Side-chain swaps in a minibinder against an Enterococcus LytR/AlgR family response regulator

The target is a LytR/AlgR family response regulator, a transcription factor from Enterococcus, and the sequence used may cover just one domain. The site spans several strands and adjoining loops, where hydrophobic side chains lie among charged ones.

Target sequence: MYRCANQRYLDTILPTREQIRIKSGPINTKLFVDEILFFESSPVPHKVIVHLENRMLEYNGKIKEIESFSPSFYRCHQSFVVNVDNICSINKKERTILMSNGEKCLVSTRSLKKLLIAFSKGA

Starting design, a helical minibinder of 74 residues: GLEEVLERFERLARENADELFSFPTDGEMEVFLEMLIRAMLLEAGLAGEYERSRGRVERFVAEMKRRRAEARAQ

Folding the sequences together gives this model.
């Protein structure tokens, strides 16, 4: 709570929200990191699908590069990168991650332990 | 349109139930089905319709989970 309050205070006086830019054909789109829920690999090579609360966008990219865009992004599975700050819950038995919009991602066995640590500390 | 794609998705999944039921967990099957419908909607140029499909997809996944549980109880 104290750390969260300090973060909001700093955001108020230094108001730059982290953002990334994606490109889909001729269209360039700015996305705020805090609005991104997760990324998934596309069946089309060299494309990634980014998920927001109520929409998804396909863009040219590689899922293996996405973790470097923000400390909030974690590659939880070969096909998924989640924003840890937007995780609702993690189901260890099903090896699924419930995102804040109700969508689910997979977590690999190898990634589960580290993800659980990151999720508990982000609360 | 959207209804045609959803009907194709459901038909394809039912026709391949044995493969779907071989996933280690209900969650893995569910996420695969959701990835499949997203891919089909994108291919059809209907990405904007995904949110409208969500309720029907959720009900279909619940049906497939029930059938998987019945098949494993045999």
């Amino acid at each position: 709570m104290y750390r969260c309050a300090n973060q909001r205070y700093l955001d108020t006086i230094l108001p730059t929200r982290e953002q990334i830019r994606i490109k889909s054909g001729p269209i360039n789109t700015k996305l705020f990191v805090d609005e991104i829920l997760f990324f998934e690999s596309s069946p089309v090579p060299h494309k990634v699908i980014v998920h927001l609360e109520n929409r998804m966008l396909e863009y040219n990219g590689k899922i293996k590069e996405i973790e470097s865009f923000s400390p909030s992004f974690y590659r939880c599975h070969q096909s998924f990168v989640v924003n840890v700050d937007n995780i609702c819950s993690i189901n260890k038995k099903e090896r699924t991650i419930l995102m804040s919009n109700g969508e689910k991602c997979l977590v690999s066995t190898r990634s589960l332990k580290k993800l659980l640590i990151a999720f508990s500390k982000g609360a | 349109g959207l209804e045609e794609v959803l009907e194709r998705f459901e038909r394809l999944a039912r026709e391949n139930a044995d493969e779907l039921f071989s996933f280690p967990t209900d969650g893995e099957m569910e996420v695969f089905l959701e990835m499949l419908i997203r891919a089909m909607l994108l291919e059809a140029g209907l990405a904007g319709e995904y949110e409208r499909s969500r309720g029907r997809v959720e009900r279909f996944v619940a049906e497939m989970k029930r059938r998987r549980a019945e098949a494993r109880a045999q």

All structures and outcomes described here are computed predictions, and none has been measured in an assay.

At the start, the binder meets target Glu94 through loop residue Thr25 and the beginning of helix 2. The rest of that helix crosses target Lys104, Leu106, Phe80, Glu40 and Pro43, while helix 3 lies against target Met56 and Glu103. Each trial alters the best design so far and is compared with it. Swaps carry forward only where stated.

Trial 1, p.Ala47Met, ranks higher than the start and is kept. Ala47 in helix 3 only grazes target Met56, whereas the longer methionine rests against it, which plausibly improves hydrophobic burial. Binder Leu42 also shifts from target Ile49 and Met56 to Val44 and Lys47.

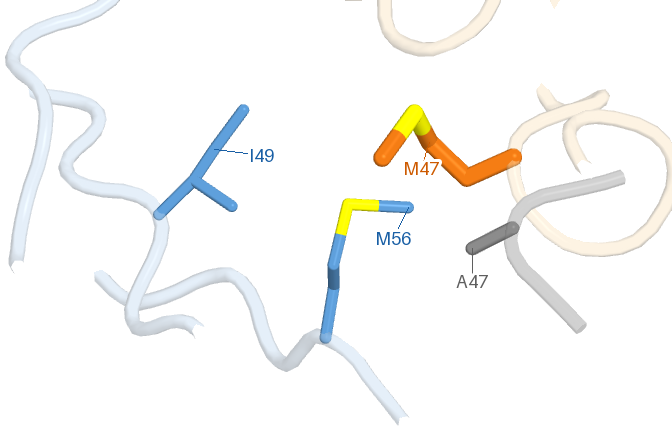
The p.Ala47Met swap beside target Ile49 and Met56, with the old side chain in gray, the new one in orange and target residues in blue. Here and below, any dashes link polar atoms that lie close in one sampled model; the text goes by what most predictions agree on, which may be fewer bonds.

Trial 2, p.Met35Arg, is predicted to bind far worse. In helix 2, arginine retains methionine's contact with target Phe80 and adds a salt bridge to Glu40 and hydrogen bonds to Ser41 and Ser79. These gains do not explain the result. Lost packing at binder Glu28 and Leu42, and the approach of binder Lys65 to the like-charged target Lys104, may contribute.

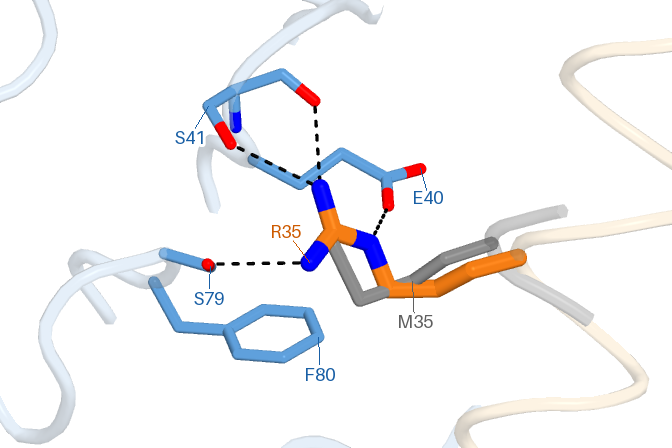
The p.Met35Arg swap with target Glu40, Ser41, Ser79 and Phe80.

With p.Leu42Phe/p.Tyr50Gln/p.Arg54Gln in trial 3, predicted affinity decreases sharply. Beforehand, binder Leu42 lies against target Val44, Lys47 and Glu58, Tyr50 covers target Met56, and Arg54 pairs with target Glu103. The variant cannot be placed reliably on the target, so its contacts are unknown and no single swap can be blamed.

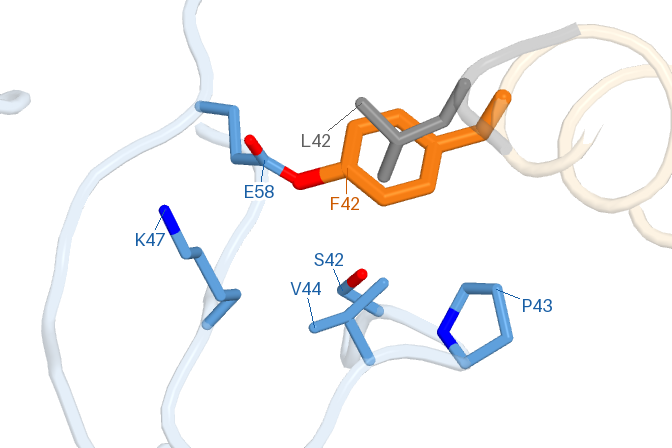
The p.Leu42Phe swap near target Pro43, Val44, Lys47 and Glu58.

Trial 4 combines p.Glu34Phe/p.Met35Arg, and predicted binding is improved, so both carry forward. Arg35 again reaches target Glu40, Ser41 and Phe80. Its helix 2 neighbor Phe34 makes no stable contact, but it replaces a carboxylate close to target Glu103, with which binder Tyr50 now packs and hydrogen bonds. Only position 34 separates this variant from trial 2, so that swap makes the difference when Arg35 is present, perhaps by relieving charge repulsion.

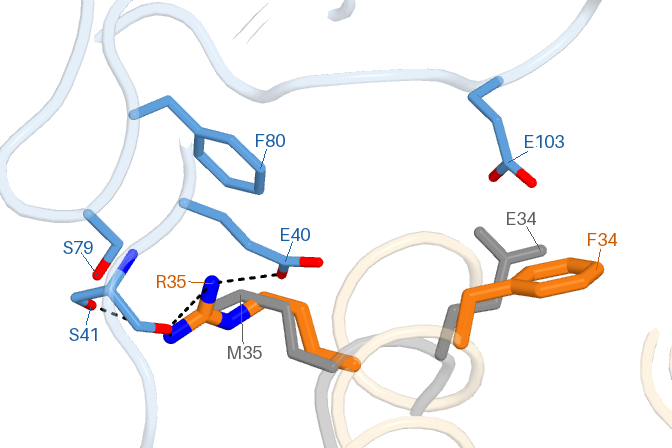
The p.Glu34Phe/p.Met35Arg swaps with target Glu40, Ser41, Ser79, Phe80 and Glu103.

In trial 5, p.Glu28Leu/p.Arg35Ile ranks far lower. Binder Glu28 previously leans on target Leu106, and Arg35 bonds to target Glu40 and Ser41. Isoleucine cannot supply those polar bonds, a likely cost, although the variant has no dependable modelled position and the swaps are not separated.

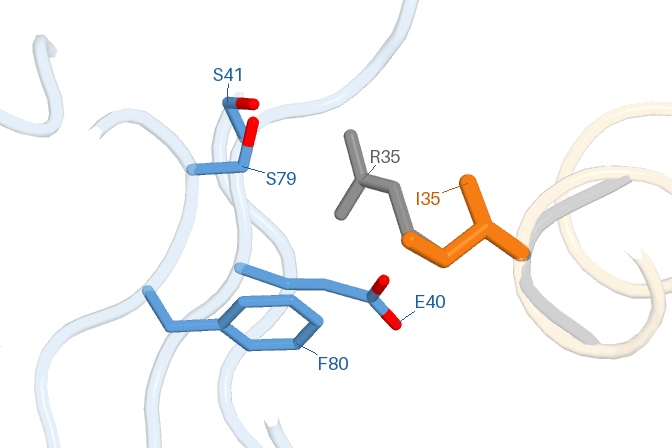
The p.Arg35Ile swap, laid onto the earlier design's pose, with target Glu40, Ser41, Ser79 and Phe80.

Trial 6, p.Glu30Tyr, is computed to be strongly unfavorable. Tyrosine at this helix 2 position still lies along target Lys104 but cannot form glutamate's salt bridge. The hydrogen bonds from binder Thr25, Asp26 and Gly27 to target Glu94 also disappear, suggesting that the charge pair helps seat this end of the helix.

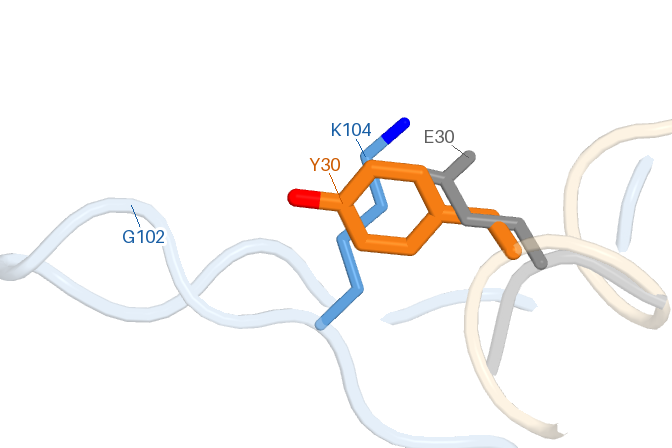
The p.Glu30Tyr swap beside target Gly102 and Lys104.

Trial 7 introduces p.Glu30Gln/p.Tyr50Thr/p.Glu51Arg, and predicted binding is greatly reduced. Neutral Gln30 loses the salt bridge to target Lys104, and the short Thr50 keeps target Met56 but no longer reaches Glu103. Binder Thr25 and Asp26 also release target Glu94. Arg51 removes a negative charge near target Glu103, but any benefit appears to be outweighed.

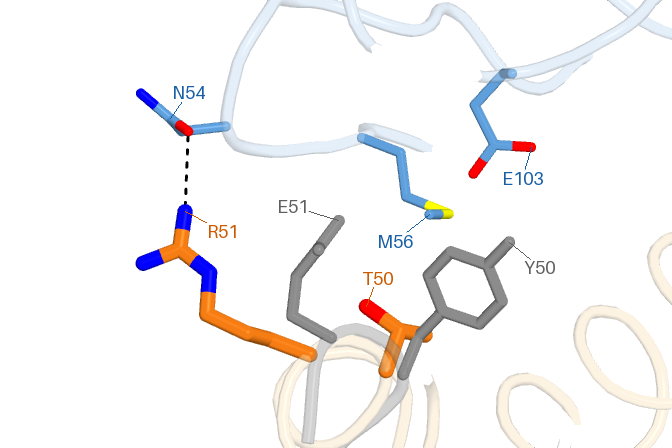
The p.Tyr50Thr/p.Glu51Arg swaps with target Asn54, Met56 and Glu103.

After p.Val57Ile in trial 8, predicted binding is essentially unchanged, and the swap is not kept. Neither side chain at this helix 3 position makes a lasting contact with the target.

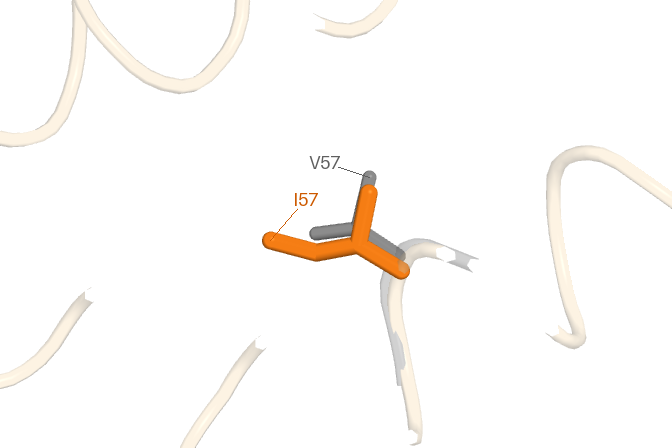
The p.Val57Ile swap, with no target residue close enough to draw.

Trial 9, p.Glu51Lys, increases predicted affinity and joins the best design so far. Glu51 in helix 3 sits near target Glu103, while the lysine merely brushes target Asn54 and forms no salt bridge. Relief of repulsion is the likely explanation, possibly helped by a new hydrogen bond from binder Arg54 to the backbone of target Gly102.

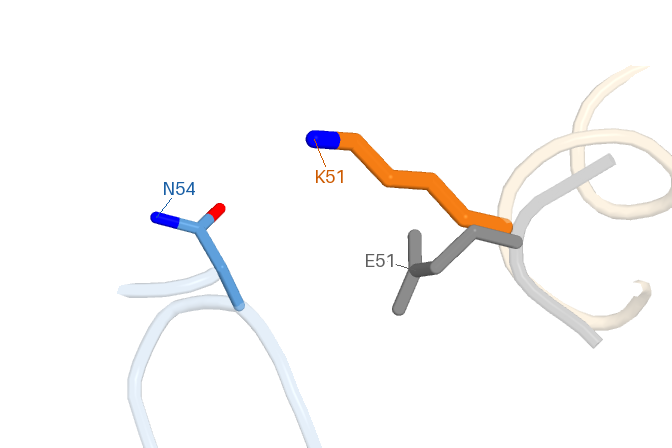
The p.Glu51Lys swap beside target Asn54.

In trial 10, p.Arg38Leu/p.Ala39Tyr is predicted to bind worse. Arg38 in helix 2 bridges target Glu40 and Glu103 while lying against His51 and Met56, whereas leucine offers only nonpolar contact with target Ile49 and Met56. Tyr39 stays on target Pro43 and adds a hydrogen bond to the Ser41 backbone, which seems not to repay the lost salt bridges.

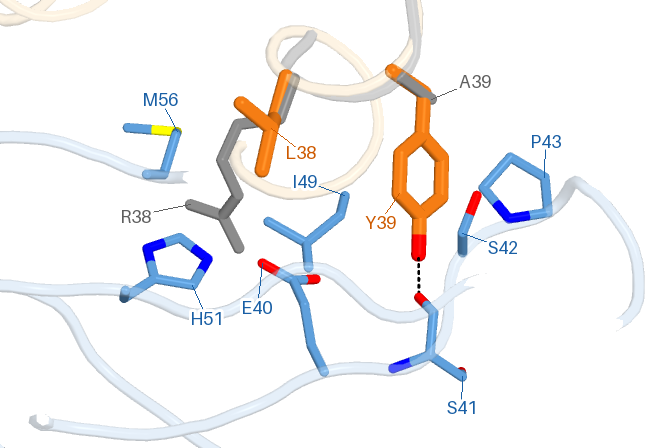
The p.Arg38Leu/p.Ala39Tyr swaps with target Glu40, Ser41, Pro43, Ile49, His51 and Met56.

Trial 11, p.Asp26Gly/p.Glu30Tyr/p.Met47Phe, ranks much lower. Gly26 loses the backbone hydrogen bond to target Glu94, and Tyr30 again gives up the salt bridge to target Lys104. Phe47 extends its packing from target Met56 to Ile49, and binder Lys65 pairs with target Glu94. Trial 6 makes Tyr30 a likely contributor to the decline, although glycine may also loosen the start of helix 2.

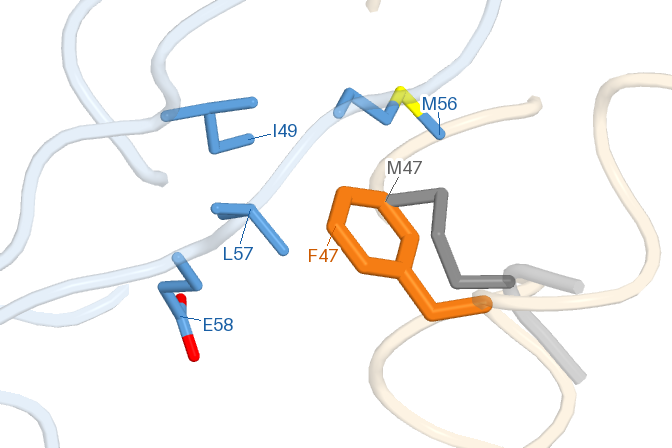
The p.Met47Phe swap near target Ile49, Met56, Leu57 and Glu58.

For p.Thr25Asn/p.Gly27Trp/p.Tyr50Leu in trial 12, predicted affinity decreases steeply. The original Thr25 and Gly27 hydrogen bond to target Glu94, and Tyr50 engages target Met56 and Glu103. Tryptophan may crowd the close approach that glycine allows, and leucine lacks tyrosine's hydroxyl, but the modelled complex is too uncertain to confirm either idea.

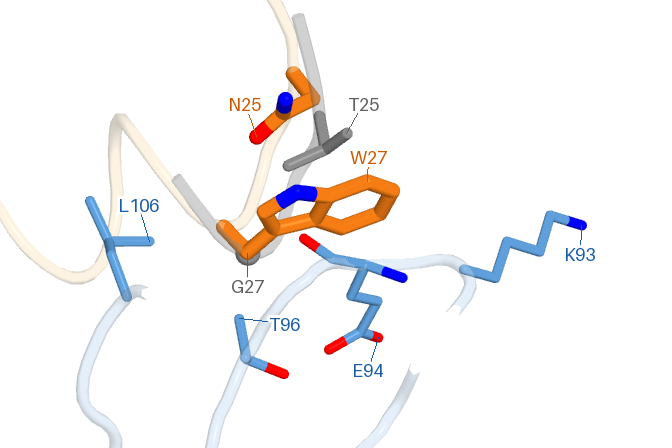
The p.Thr25Asn/p.Gly27Trp swaps with target Lys93, Glu94, Thr96 and Leu106.

Trial 13, p.Ala39Gly/p.Tyr50Met, is computed to be highly unfavorable. Without its methyl group, binder position 39 nearly loses target Pro43, and glycine tends to destabilize a helix. Met50 preserves packing with target Met56 but drops tyrosine's packing and hydrogen bond with Glu103. Either change could account for the result.

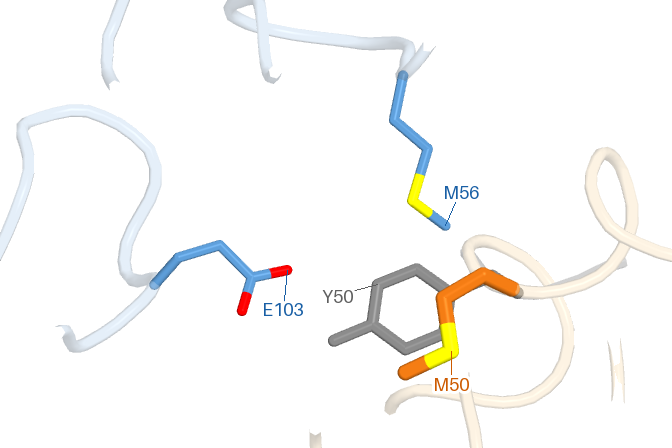
The p.Tyr50Met swap beside target Met56 and Glu103.

In trial 14, p.Glu43Ala/p.Gly48Ser ranks about level with the best design so far and is not retained. These positions, in helices 2 and 3 respectively, have no persistent target contact before or after the swaps.

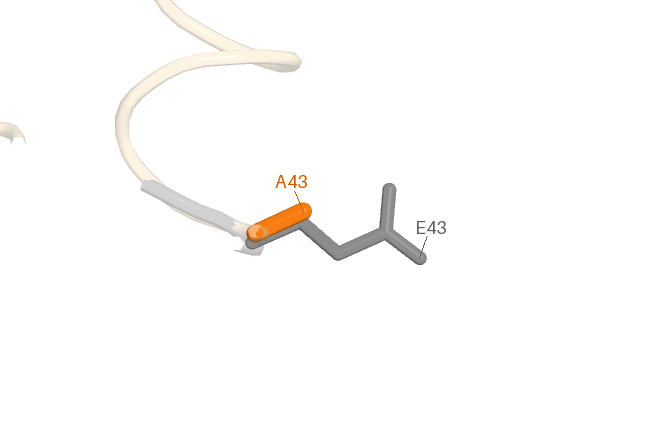
The p.Glu43Ala swap, with no target residue near enough to show.

Trial 15, p.Leu20Val/p.Met47Ala/p.Lys51Pro, is predicted to bind better, and all three swaps carry forward. Their own contacts change little and do not explain the gain: position 20 in helix 1 stays off the interface, Ala47 still meets target Met56, and Pro51 only skims target Asn54. A subtle repositioning is possible, since binder Leu42 moves from target Glu58 to Ile49 and Met56, and binder Thr25 gains a hydrogen bond to target Glu94. The methionine from trial 1 is evidently dispensable in this setting.

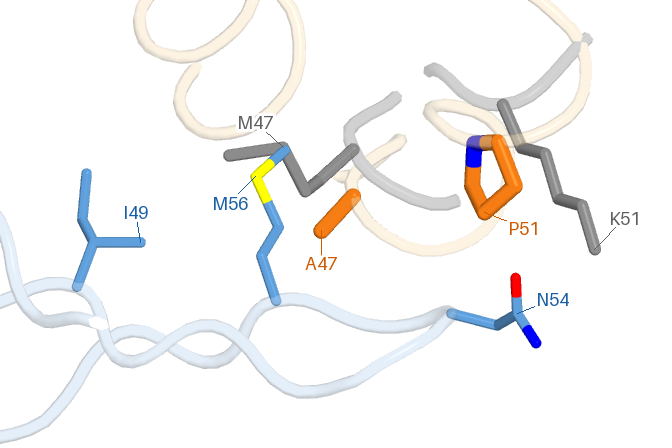
The p.Met47Ala/p.Lys51Pro swaps with target Ile49, Asn54 and Met56.

With p.Arg35Lys/p.Ala39Tyr in trial 16, predicted binding is reduced. Lysine keeps the contacts with target Glu40, Phe80 and the Ser41 backbone, but loses the hydrogen bonds to the Ser41 and Ser79 side chains. Arginine's broad guanidinium group probably suits this cluster better. However, Tyr39, which rests on target Pro43 as alanine does, also occurs in trial 10 and may share the cost.

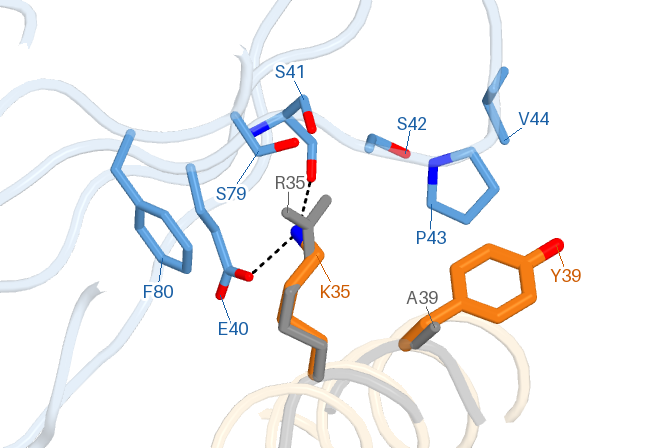
The p.Arg35Lys/p.Ala39Tyr swaps with target Glu40, Ser41, Pro43, Ser79 and Phe80.

Trial 17, p.Asp26Asn/p.Glu28Gln/p.Phe34Tyr, ranks lower. Asn26 loses the backbone hydrogen bond to target Glu94, and binder Thr25 loses a hydrogen bond to the same residue. Gln28 remains against target Leu106, and Tyr34, like phenylalanine, scarcely reaches target Glu103. The looser hold on Glu94 is therefore the most apparent explanation.

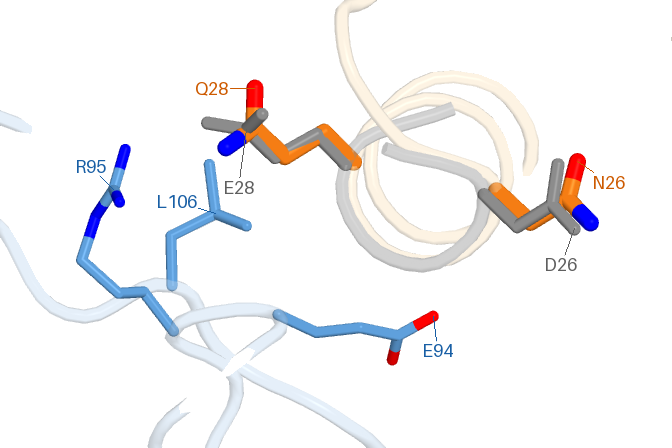
The p.Asp26Asn/p.Glu28Gln swaps near target Glu94, Arg95 and Leu106.

In trial 18, p.Thr25Ser/p.Leu42Arg is predicted to bind much worse. Ser25 largely withdraws from target Glu94, and the backbone bonds from binder Asp26 and Gly27 go too. Arg42 brings a charge against hydrophobic target Ile49 and gives up Met56, while binder Ala39 leaves target Pro43. Both regions are disturbed, so the cause is unresolved.

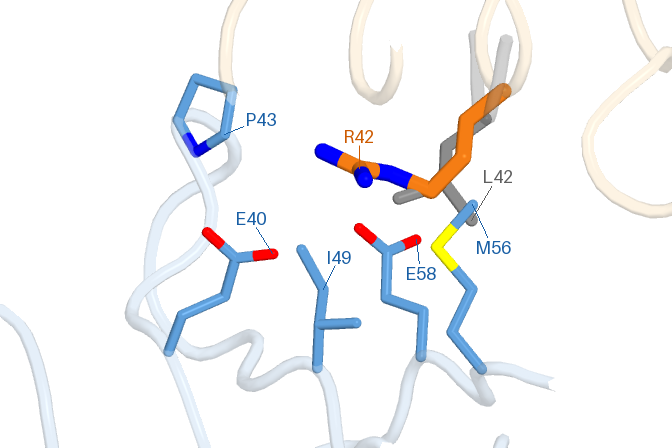
The p.Leu42Arg swap with target Glu40, Pro43, Ile49, Met56 and Glu58.

Trial 19, p.Arg35Leu, greatly decreases predicted affinity. Leucine settles against target Pro43 and retains none of arginine's contacts with Glu40, Ser41, Ser79 or Phe80. Binder Thr25, Asp26 and Ala47 lose contacts as well, suggesting that Arg35 helps position the whole interface.

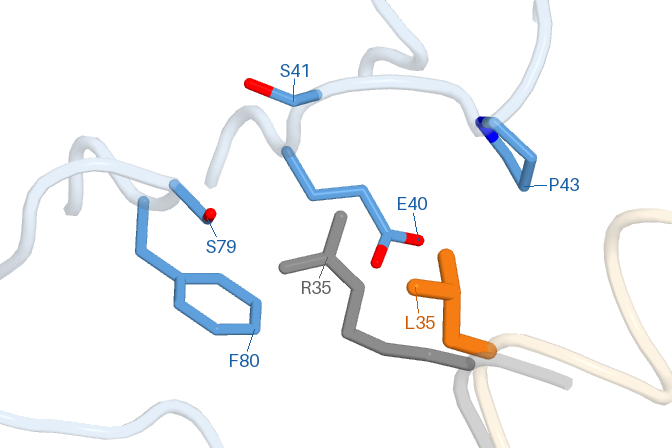
The p.Arg35Leu swap with target Glu40, Ser41, Pro43, Ser79 and Phe80.

The best design overall comes from trial 15. It ranks far higher than the start and has a confidently predicted interface. Its net changes are p.Leu20Val/p.Glu34Phe/p.Met35Arg/p.Glu51Pro, with position 47 back at alanine.

Final design: GLEEVLERFERLARENADEVFSFPTDGEMEVFLFRLIRAMLLEAGLAGEYPRSRGRVERFVAEMKRRRAEARAQ

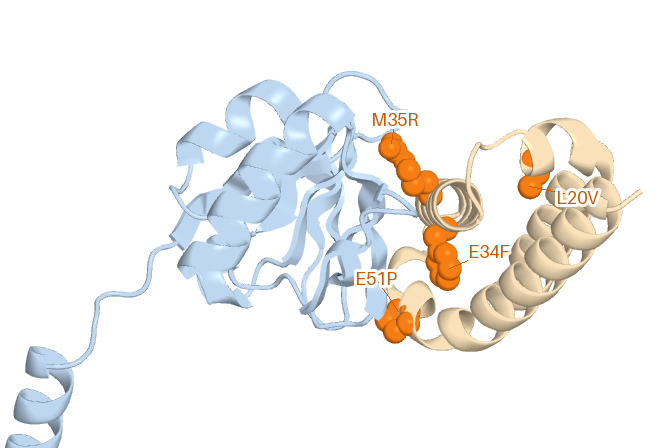
The final complex, with the target in pale blue, the binder in pale orange and side chains that differ from the start as orange spheres.

Against this target, the predictions favor matched charges around hydrophobic packing. Binder Arg35 suits the cluster of target Glu40, Ser41, Ser79 and Phe80, provided that binder Glu34 has been replaced. Binder Glu30 supplies an acid for target Lys104, Arg38 bridges target Glu40 and Glu103, and Arg54 also pairs with Glu103. Tyr50 offers both a ring for target Met56 and a hydroxyl for Glu103, while Thr25, Asp26 and Gly27 hold target Glu94, largely through backbone hydrogen bonds. Nonpolar side chains complete the interface: Val31 on target Phe80 and Leu106, Ala39 on target Pro43, Leu42 on target Ile49 and Met56, and alanine or methionine at 47 on target Met56. Single swaps support keeping Glu30 and Arg35, whereas most other preferences rest on contacts or combined swaps.

The predictions favor avoiding acids at binder positions 34 and 51, near target Glu103, even when their replacements hardly contact the target. They also weigh against a neutral residue at 30, leucine or isoleucine in place of Arg35, loss of the tyrosine at 50, and changes that pull the start of helix 2 away from target Glu94.